# Reading a nanobody interface on a Mesorhizobium aminotransferase

The target is an aminotransferase from Mesorhizobium, and the sequence used here may be a single domain of it. The site combines a largely hydrophobic stretch of loop with neighbouring helices that carry acidic side chains.

Target sequence: MDRLDLIANAADMGDLLMAELKSLAKRFPFISDVRGKGLLLGAEMVADPDTLRPIAQAKKATQRLLDLAYERGLIIYGRKVKGGVDGDNFMVAPPMIVTREQVGEIVAIIGDSLQALAGELDLPVEG

Starting nanobody (VHH): QVQLVESGGGSVQPGESLRLSCQASGRLSGGGIMAWYRQAPGKQRELVARIIGAGITRYGDSAWGRFTISRDNTRNTVYLQMTSLNVEDTAVYYCNGGFLNLFSPSGLDDYWGRGTQVTVSS

All structures here are computed, and the changes in binding are estimates drawn from them that no experiment has tested. Residues are numbered sequentially along each chain, without an antibody numbering scheme.

In the starting model, the binder's third binding loop, CDR3, runs along target G73 to Y77, with binder L100 and L102 forming backbone hydrogen bonds to it. In CDR2, R50 and R58 form salt bridges with target E105 and E101, respectively. In CDR1, G32 bonds to the backbone of target E71. Each mutant is made from and compared with the baseline, the best design so far.

## 1. G30N, N101H, S104L

Binder G30 grazes target E71, N101 rests against target I75, and S104 just reaches target P95. The mutant scores far below the starting design, which remains the baseline. No reliable bound arrangement emerges, so there are no new contacts to explain the result.

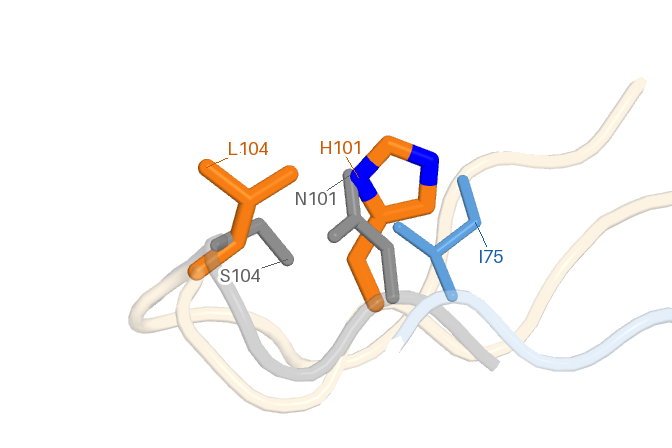
N101H and S104L near target I75, with old side chains in gray, new ones in orange and target residues in blue. In every panel, a dashed line is a polar contact in that particular model; the text counts only contacts that most of the models share.

## 2. R27V, F99R, L100H

Binder R27 brushes target Y70 and I75, and F99 lies against target Y70, G73 and I75. Besides its backbone bonds, L100 contacts target L74, Q102 and E105.

Predicted affinity rises sharply, and all three edits enter the baseline. R99 keeps the phenylalanine's packing partners and adds hydrogen bonds to the side chain and backbone of target Y70. H100 preserves the backbone bonds, lies against target Q102, E105 and I106, and hydrogen-bonds to E105. V27 only skims target Y70. Elsewhere, binder A54 gains contact with target D112, while L102 loses target I106.

Arginine and histidine probably suit this partly polar surface because they can both cover it and donate hydrogen bonds, although no single edit can take the credit.

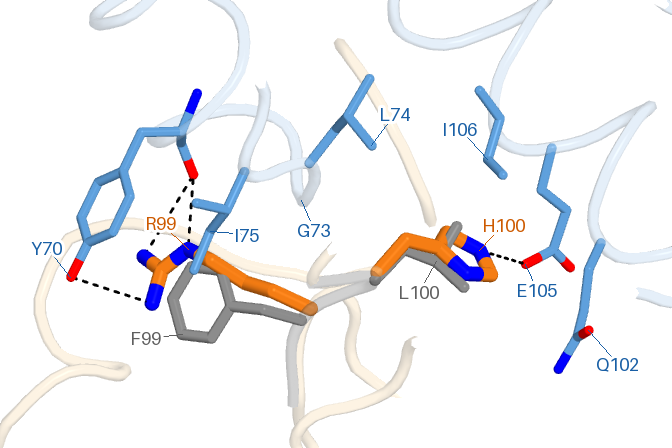
L100H and F99R with target Y70, G73, I75, Q102, E105 and I106.

## 3. G31E, P105F

Both positions are peripheral: binder G31 lightly touches target E71, and P105 skims target P95 and I97. The calculation strongly disfavors the pair, and the baseline stands. The mutant cannot be placed with confidence. Repulsion between the new glutamate and target E71 is one possibility, and losing proline's restraint on CDR3 is another.

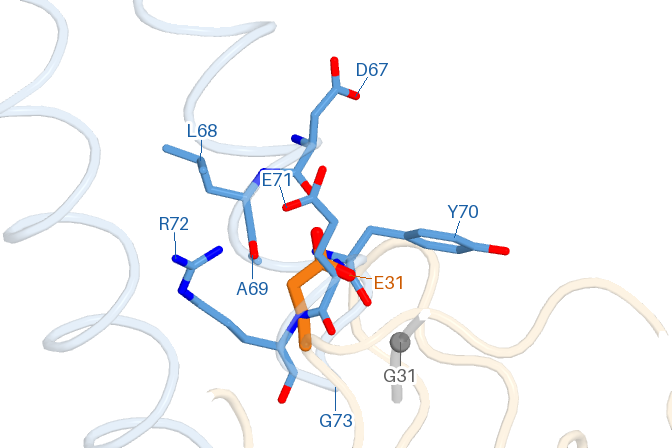
G31E, overlaid on the baseline pose, beside target residues D67 to G73.

## 4. G32Y, R50Y

Binder G32 bonds to the backbone of target E71, while R50 lies against target E105 and pairs with its charge. This mutant is predicted to bind much worse and is dropped. Its position on the target is uncertain, but tyrosine cannot replace a salt bridge and may be too large for the glycine's place.

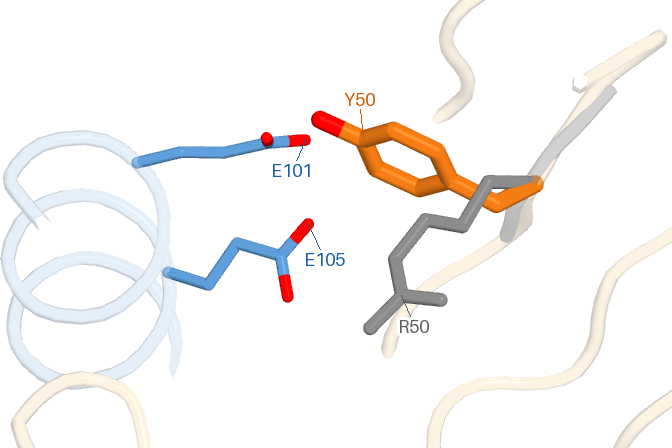
R50Y, overlaid on the baseline pose, with target E101 and E105.

## 5. R50F, R99Q, H100W

Binder R50 and H100 both engage target E105, and R99 hydrogen-bonds to target Y70. Predicted affinity falls steeply, leaving the baseline unchanged. There is no dependable complex to inspect. Removing two positive charges from a binder facing an acidic site may contribute, as may tryptophan's bulk.

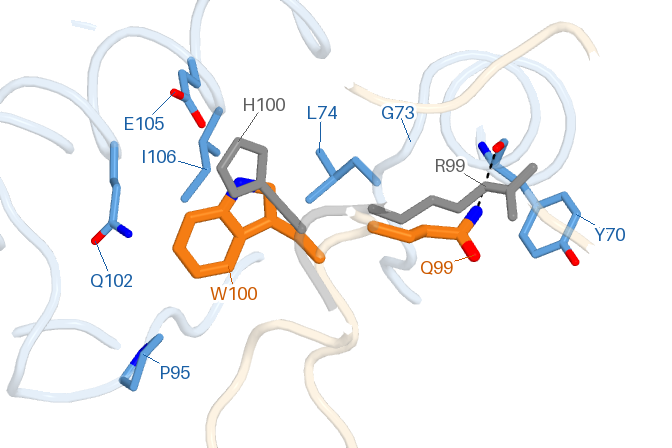
H100W and R99Q with target Y70, G73, L74, Q102, E105 and I106.

## 6. G53W, P105A

Binder G53 shares a backbone hydrogen bond with target R72, and P105 sits at the edge of target P95 and I97. The mutant scores below the baseline and is set aside.

W53 leans on target E71 and R72, but the backbone bond is gone. Binder A54 also loses its hydrogen bond and packing with target D112, although I52 gains target I109. A105 keeps proline's light contacts. The large ring may disturb CDR2 enough to outweigh the added packing.

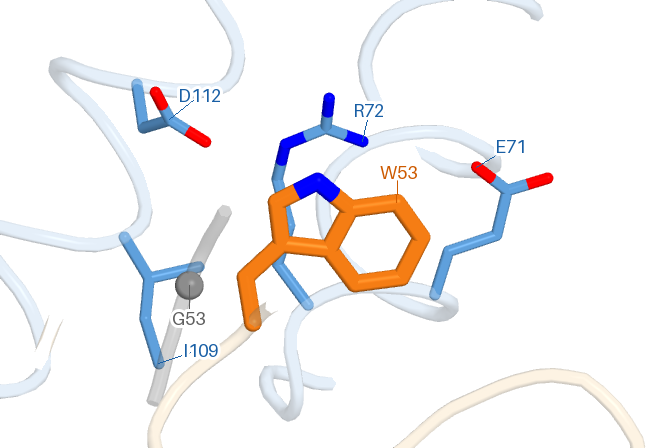
G53W with target E71, R72, I109 and D112.

## 7. G30D, F103W

Binder G30 makes glancing contact with target E71, and F103 rests on target I75 and Y77. These edits are heavily disfavored by the calculation, and neither is kept. Without a trustworthy pose the cause stays open: aspartate could repel target E71, or the larger ring could fit poorly.

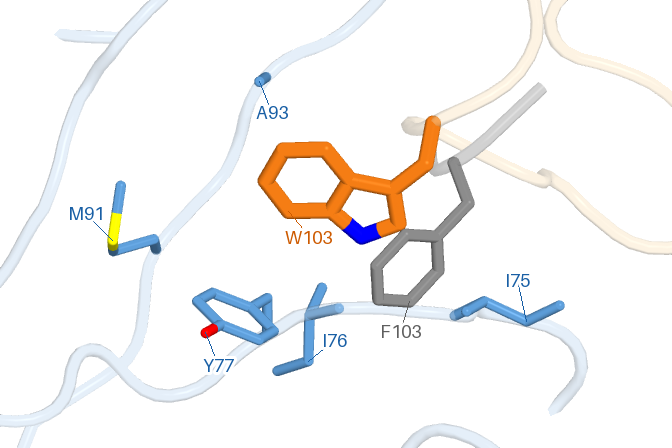
F103W with target I75, I76, Y77, M91 and A93.

## 8. R58Q, R99L, P105L

In the baseline, binder R58 forms salt bridges with target E101 and E105, R99 bonds to target Y70, and P105 grazes target P95 and I97. The mutant scores far lower and is discarded. Its binding geometry is unresolved, though the loss of both arginines' charge and hydrogen bonding is a plausible cause.

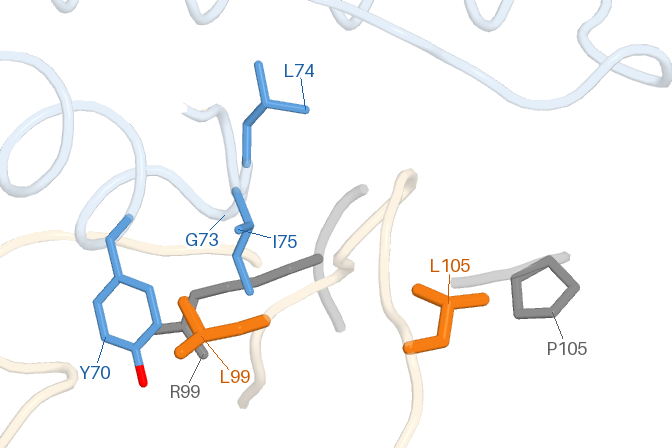
R99L and P105L with target Y70, G73, L74 and I75.

## 9. I52D, R58N

Binder I52 sits against target E105, and R58 pairs with target E101 and E105. Predicted affinity falls a long way, so the baseline holds. The model finds no convincing placement. Adding a negative charge while removing a positive one probably makes CDR2 a poor match for the acidic helix.

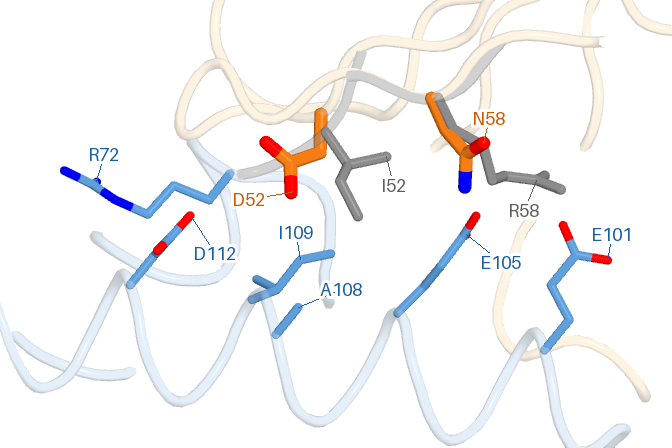
I52D and R58N, overlaid on the baseline pose, with target E101, E105, I109 and D112.

## 10. R58V, R99F

Binder R58 bridges to target E101 and E105, and R99, here returned to the starting phenylalanine, hydrogen-bonds to target Y70. The modelled interface deteriorates greatly, and both arginines stay in the baseline.

V58 has no persistent contact with the target. F99 still covers target Y70, G73 and I75, but without hydrogen bonds. Binder G53 also loses its bond to target R72, and A54 its packing on target D112. This suggests that hydrophobic side chains cannot make up for the lost polar interactions, though the two edits' effects cannot be separated.

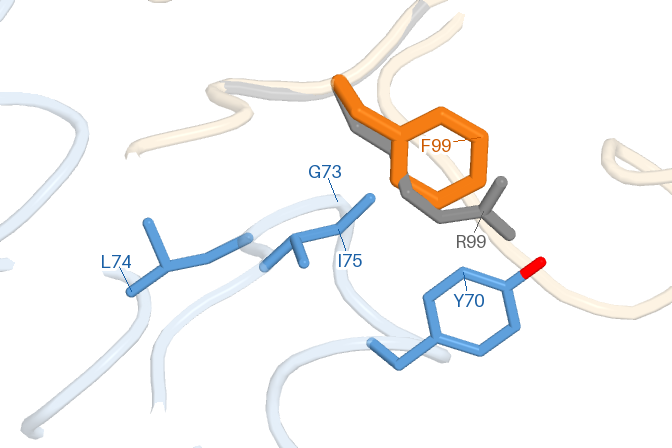
R99F with target Y70, G73, L74 and I75.

## 11. R50K, F103T

Binder R50 touches target E105 and forms a salt bridge with it, while F103 contacts target I75 and Y77. The mutant is predicted to bind better and becomes the baseline, with both edits carried forward.

K50 now pairs with target E101 as well as E105. The smaller T103 keeps only target Y77, and binder L102 regains target I106. Lysine may sit better between the glutamates, and threonine may let its neighbour settle, but either edit could account for the gain.

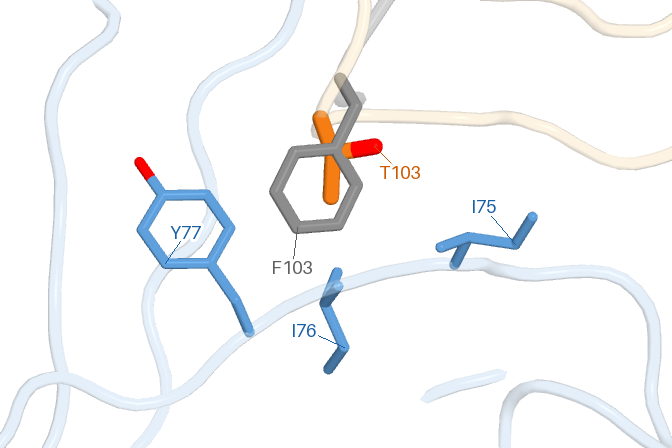
F103T with target I75, I76 and Y77.

## 12. R99K, P105M, D109E

Binder R99 bonds to target Y70 and lies across G73 and I75; binder P105 and D109 only brush target P95 and I75, respectively. The mutant scores far below the baseline and is not retained. No reliable complex is available to show why. Lysine keeps the charge but may not reproduce the bonds of arginine's flat guanidinium group, and replacing proline could also matter.

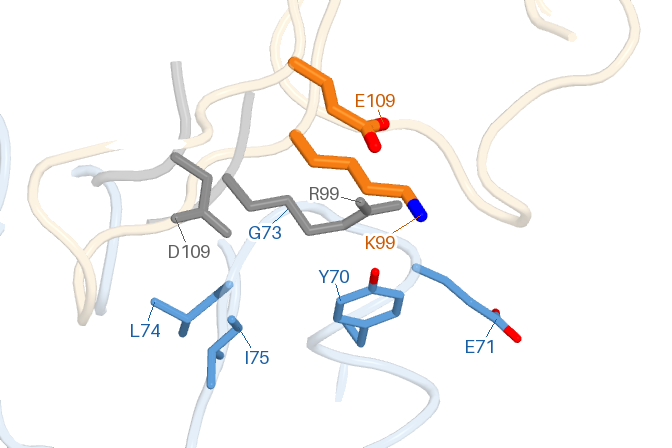
R99K and D109E with target Y70, E71, G73, L74 and I75.

## 13. A54V, N101Y, T103V

Binder A54 touches target D112 and bonds to it through its own backbone. N101 rests on target I75, and T103 on target Y77. The calculation disfavors this set by a wide margin, and the baseline continues. With the pose uncertain, crowding at binder positions 54 and 101 is only a guess, as is a role for threonine's hydroxyl.

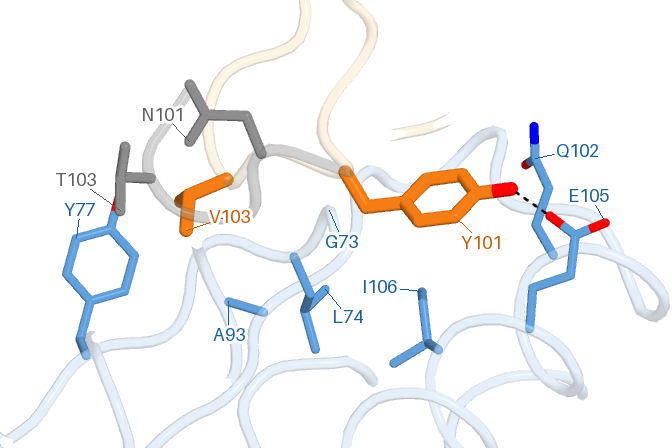
N101Y and T103V with target G73, L74, Y77, A93 and I106.

## 14. K50R, R99F, H100L

These edits restore three starting residues. Binder K50 pairs with target E101 and E105, while R99 and H100 hydrogen-bond to target Y70 and E105, respectively. The modelled interface deteriorates severely, so the reversions are dropped.

R50 bridges only to target E105. F99 and L100 keep much of the packing, and L100 the backbone bonds, but the side-chain hydrogen bonds vanish. Binder G32 and G53 lose their bonds to target E71 and R72, and I33 loses target I109. The polar side chains may therefore act together to keep the other loops seated.

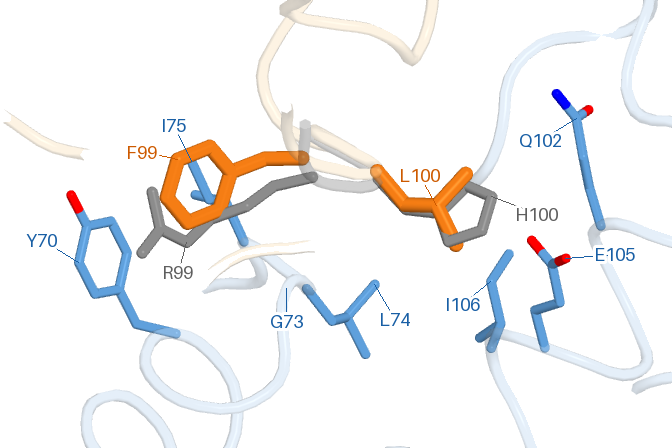
H100L and R99F with target Y70, G73, I75, Q102, E105 and I106.

## 15. G32D, K50R, N101L

Binder G32 bonds to the backbone of target E71, K50 bridges target E101 and E105, and N101 touches target I75. Predicted affinity falls sharply, and the baseline is kept. The nanobody has no well-defined placement. An aspartate beside target E71 could be repelled, and arginine may again miss target E101.

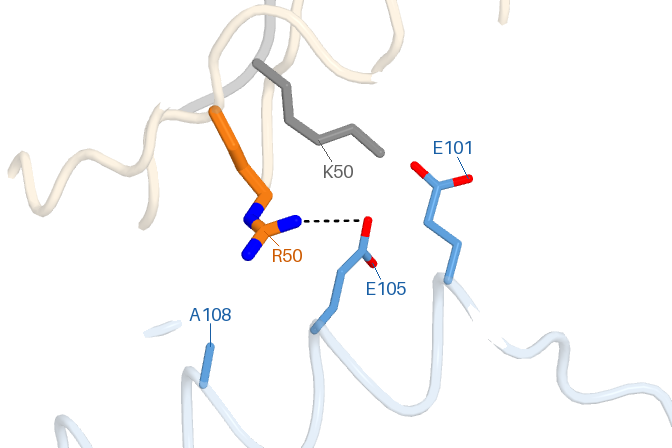
K50R with target E101, E105 and A108.

## 16. H100A, L102W

Binder H100 contacts target Q102, E105 and I106, and L102 nestles among target L74, I76, V92, A93, P94 and I106. Both also bond to the target loop's backbone. The mutant is predicted to bind far worse and goes no further. Its contacts cannot be read reliably, but tryptophan may overfill the leucine's pocket, and alanine cannot supply histidine's side-chain hydrogen bond.

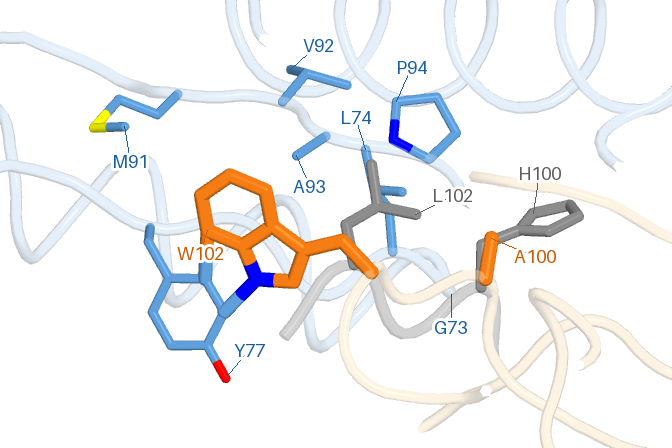
L102W and H100A with target L74, Y77, V92, A93 and P94.

## 17. I52Y, R99L, H100M

Binder I52 lies against target E105 and I109, while the R99 and H100 side chains bond to target Y70 and E105, respectively. The calculation strongly disfavors the combination, and the baseline stays.

Y52 contacts target E101 and E105, and L99 keeps target G73 and I75 but loses Y70. M100 retains the backbone bonds and packing and adds target L74, without the hydrogen bond to target E105. Binder V27 gains packing on target Y70 and G53 a bond to target E105, but G32 loses its bond to target E71, and I33 its packing on target G73 and I109. The new contacts apparently do not repay the lost hydrogen bonds and CDR1 packing.

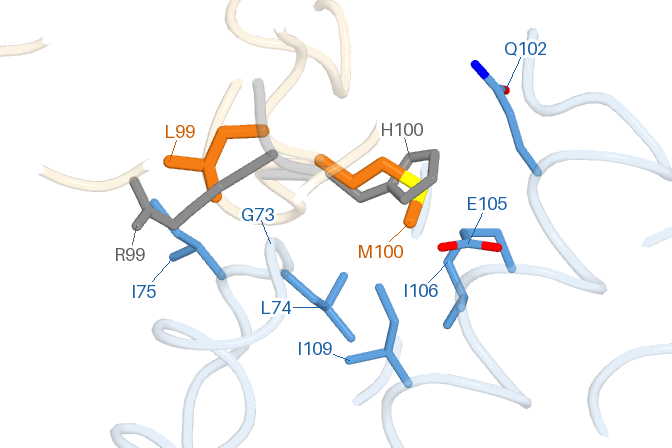
H100M and R99L with target G73, L74, I75, Q102, E105 and I106.

## 18. I33Y, L102H, P105D

Binder I33 touches target G73 and I109, L102 fills the hydrophobic pocket around target L74 and V92, and P105 grazes target P95. The mutant scores far below the baseline and is rejected. No credible pose explains this, though burying a polar histidine in that pocket is a likely cost.

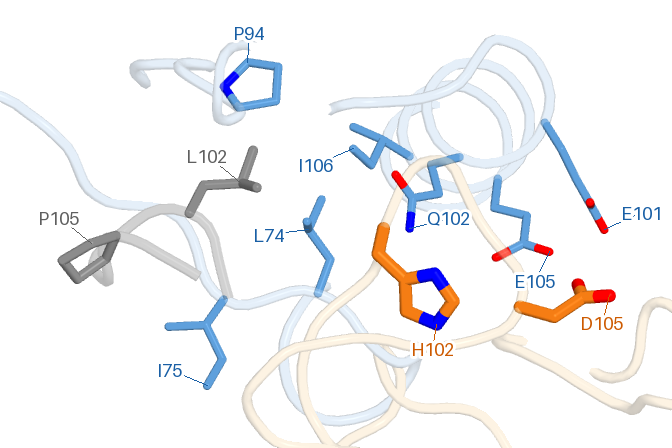
L102H and P105D, overlaid on the baseline pose, with target L74, I75, P94, Q102 and I106.

## The final design and what the target wants

The best design is mutant 11, which carries R27V, R50K, F99R, L100H and F103T. It scores far above the start, and its interface is modelled with confidence.

Final nanobody: QVQLVESGGGSVQPGESLRLSCQASGVLSGGGIMAWYRQAPGKQRELVAKIIGAGITRYGDSAWGRFTISRDNTRNTVYLQMTSLNVEDTAVYYCNGGRHNLTSPSGLDDYWGRGTQVTVSS

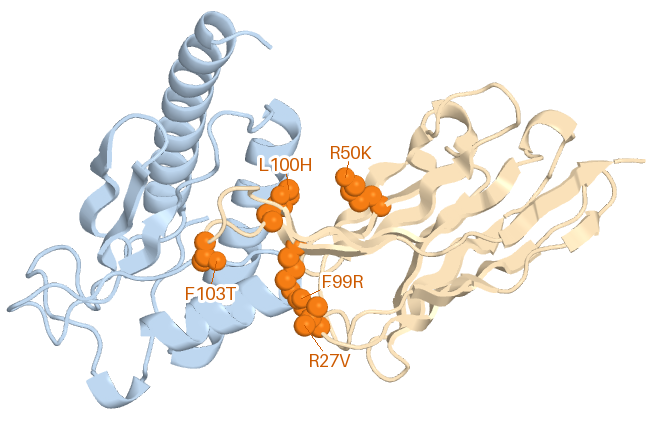
The whole final complex, with the target pale blue, the binder pale orange and side chains that differ from the start as orange spheres.

The predictions favor a CDR3 whose backbone pairs with target G73 and I75 and whose side chains combine packing with hydrogen bonding: arginine at 99 for target Y70, and histidine at 100 for target E105. Leucine at binder position 102 suits the hydrophobic pocket, while a small threonine at 103 is enough to reach target Y77.

Facing the acidic helix, they favor positive charge, with lysine at binder position 50 reaching target E101 and E105 and arginine retained at 58. Binder I33 and I52 provide hydrophobic cover for target I109. The small G32, G53 and A54 bring the binder's backbone within bonding distance of target E71, R72 and D112.

Every mutant combines edits, so these preferences are inferences. Binder P105, for example, makes little contact, yet all mutants replacing it score lower, which leaves its role open. On this evidence, the predictions favor avoiding acidic residues near the target's glutamates, bulk at the small backbone-bonding positions, purely hydrophobic side chains at binder positions 99 and 100, and an oversized or polar residue at 102.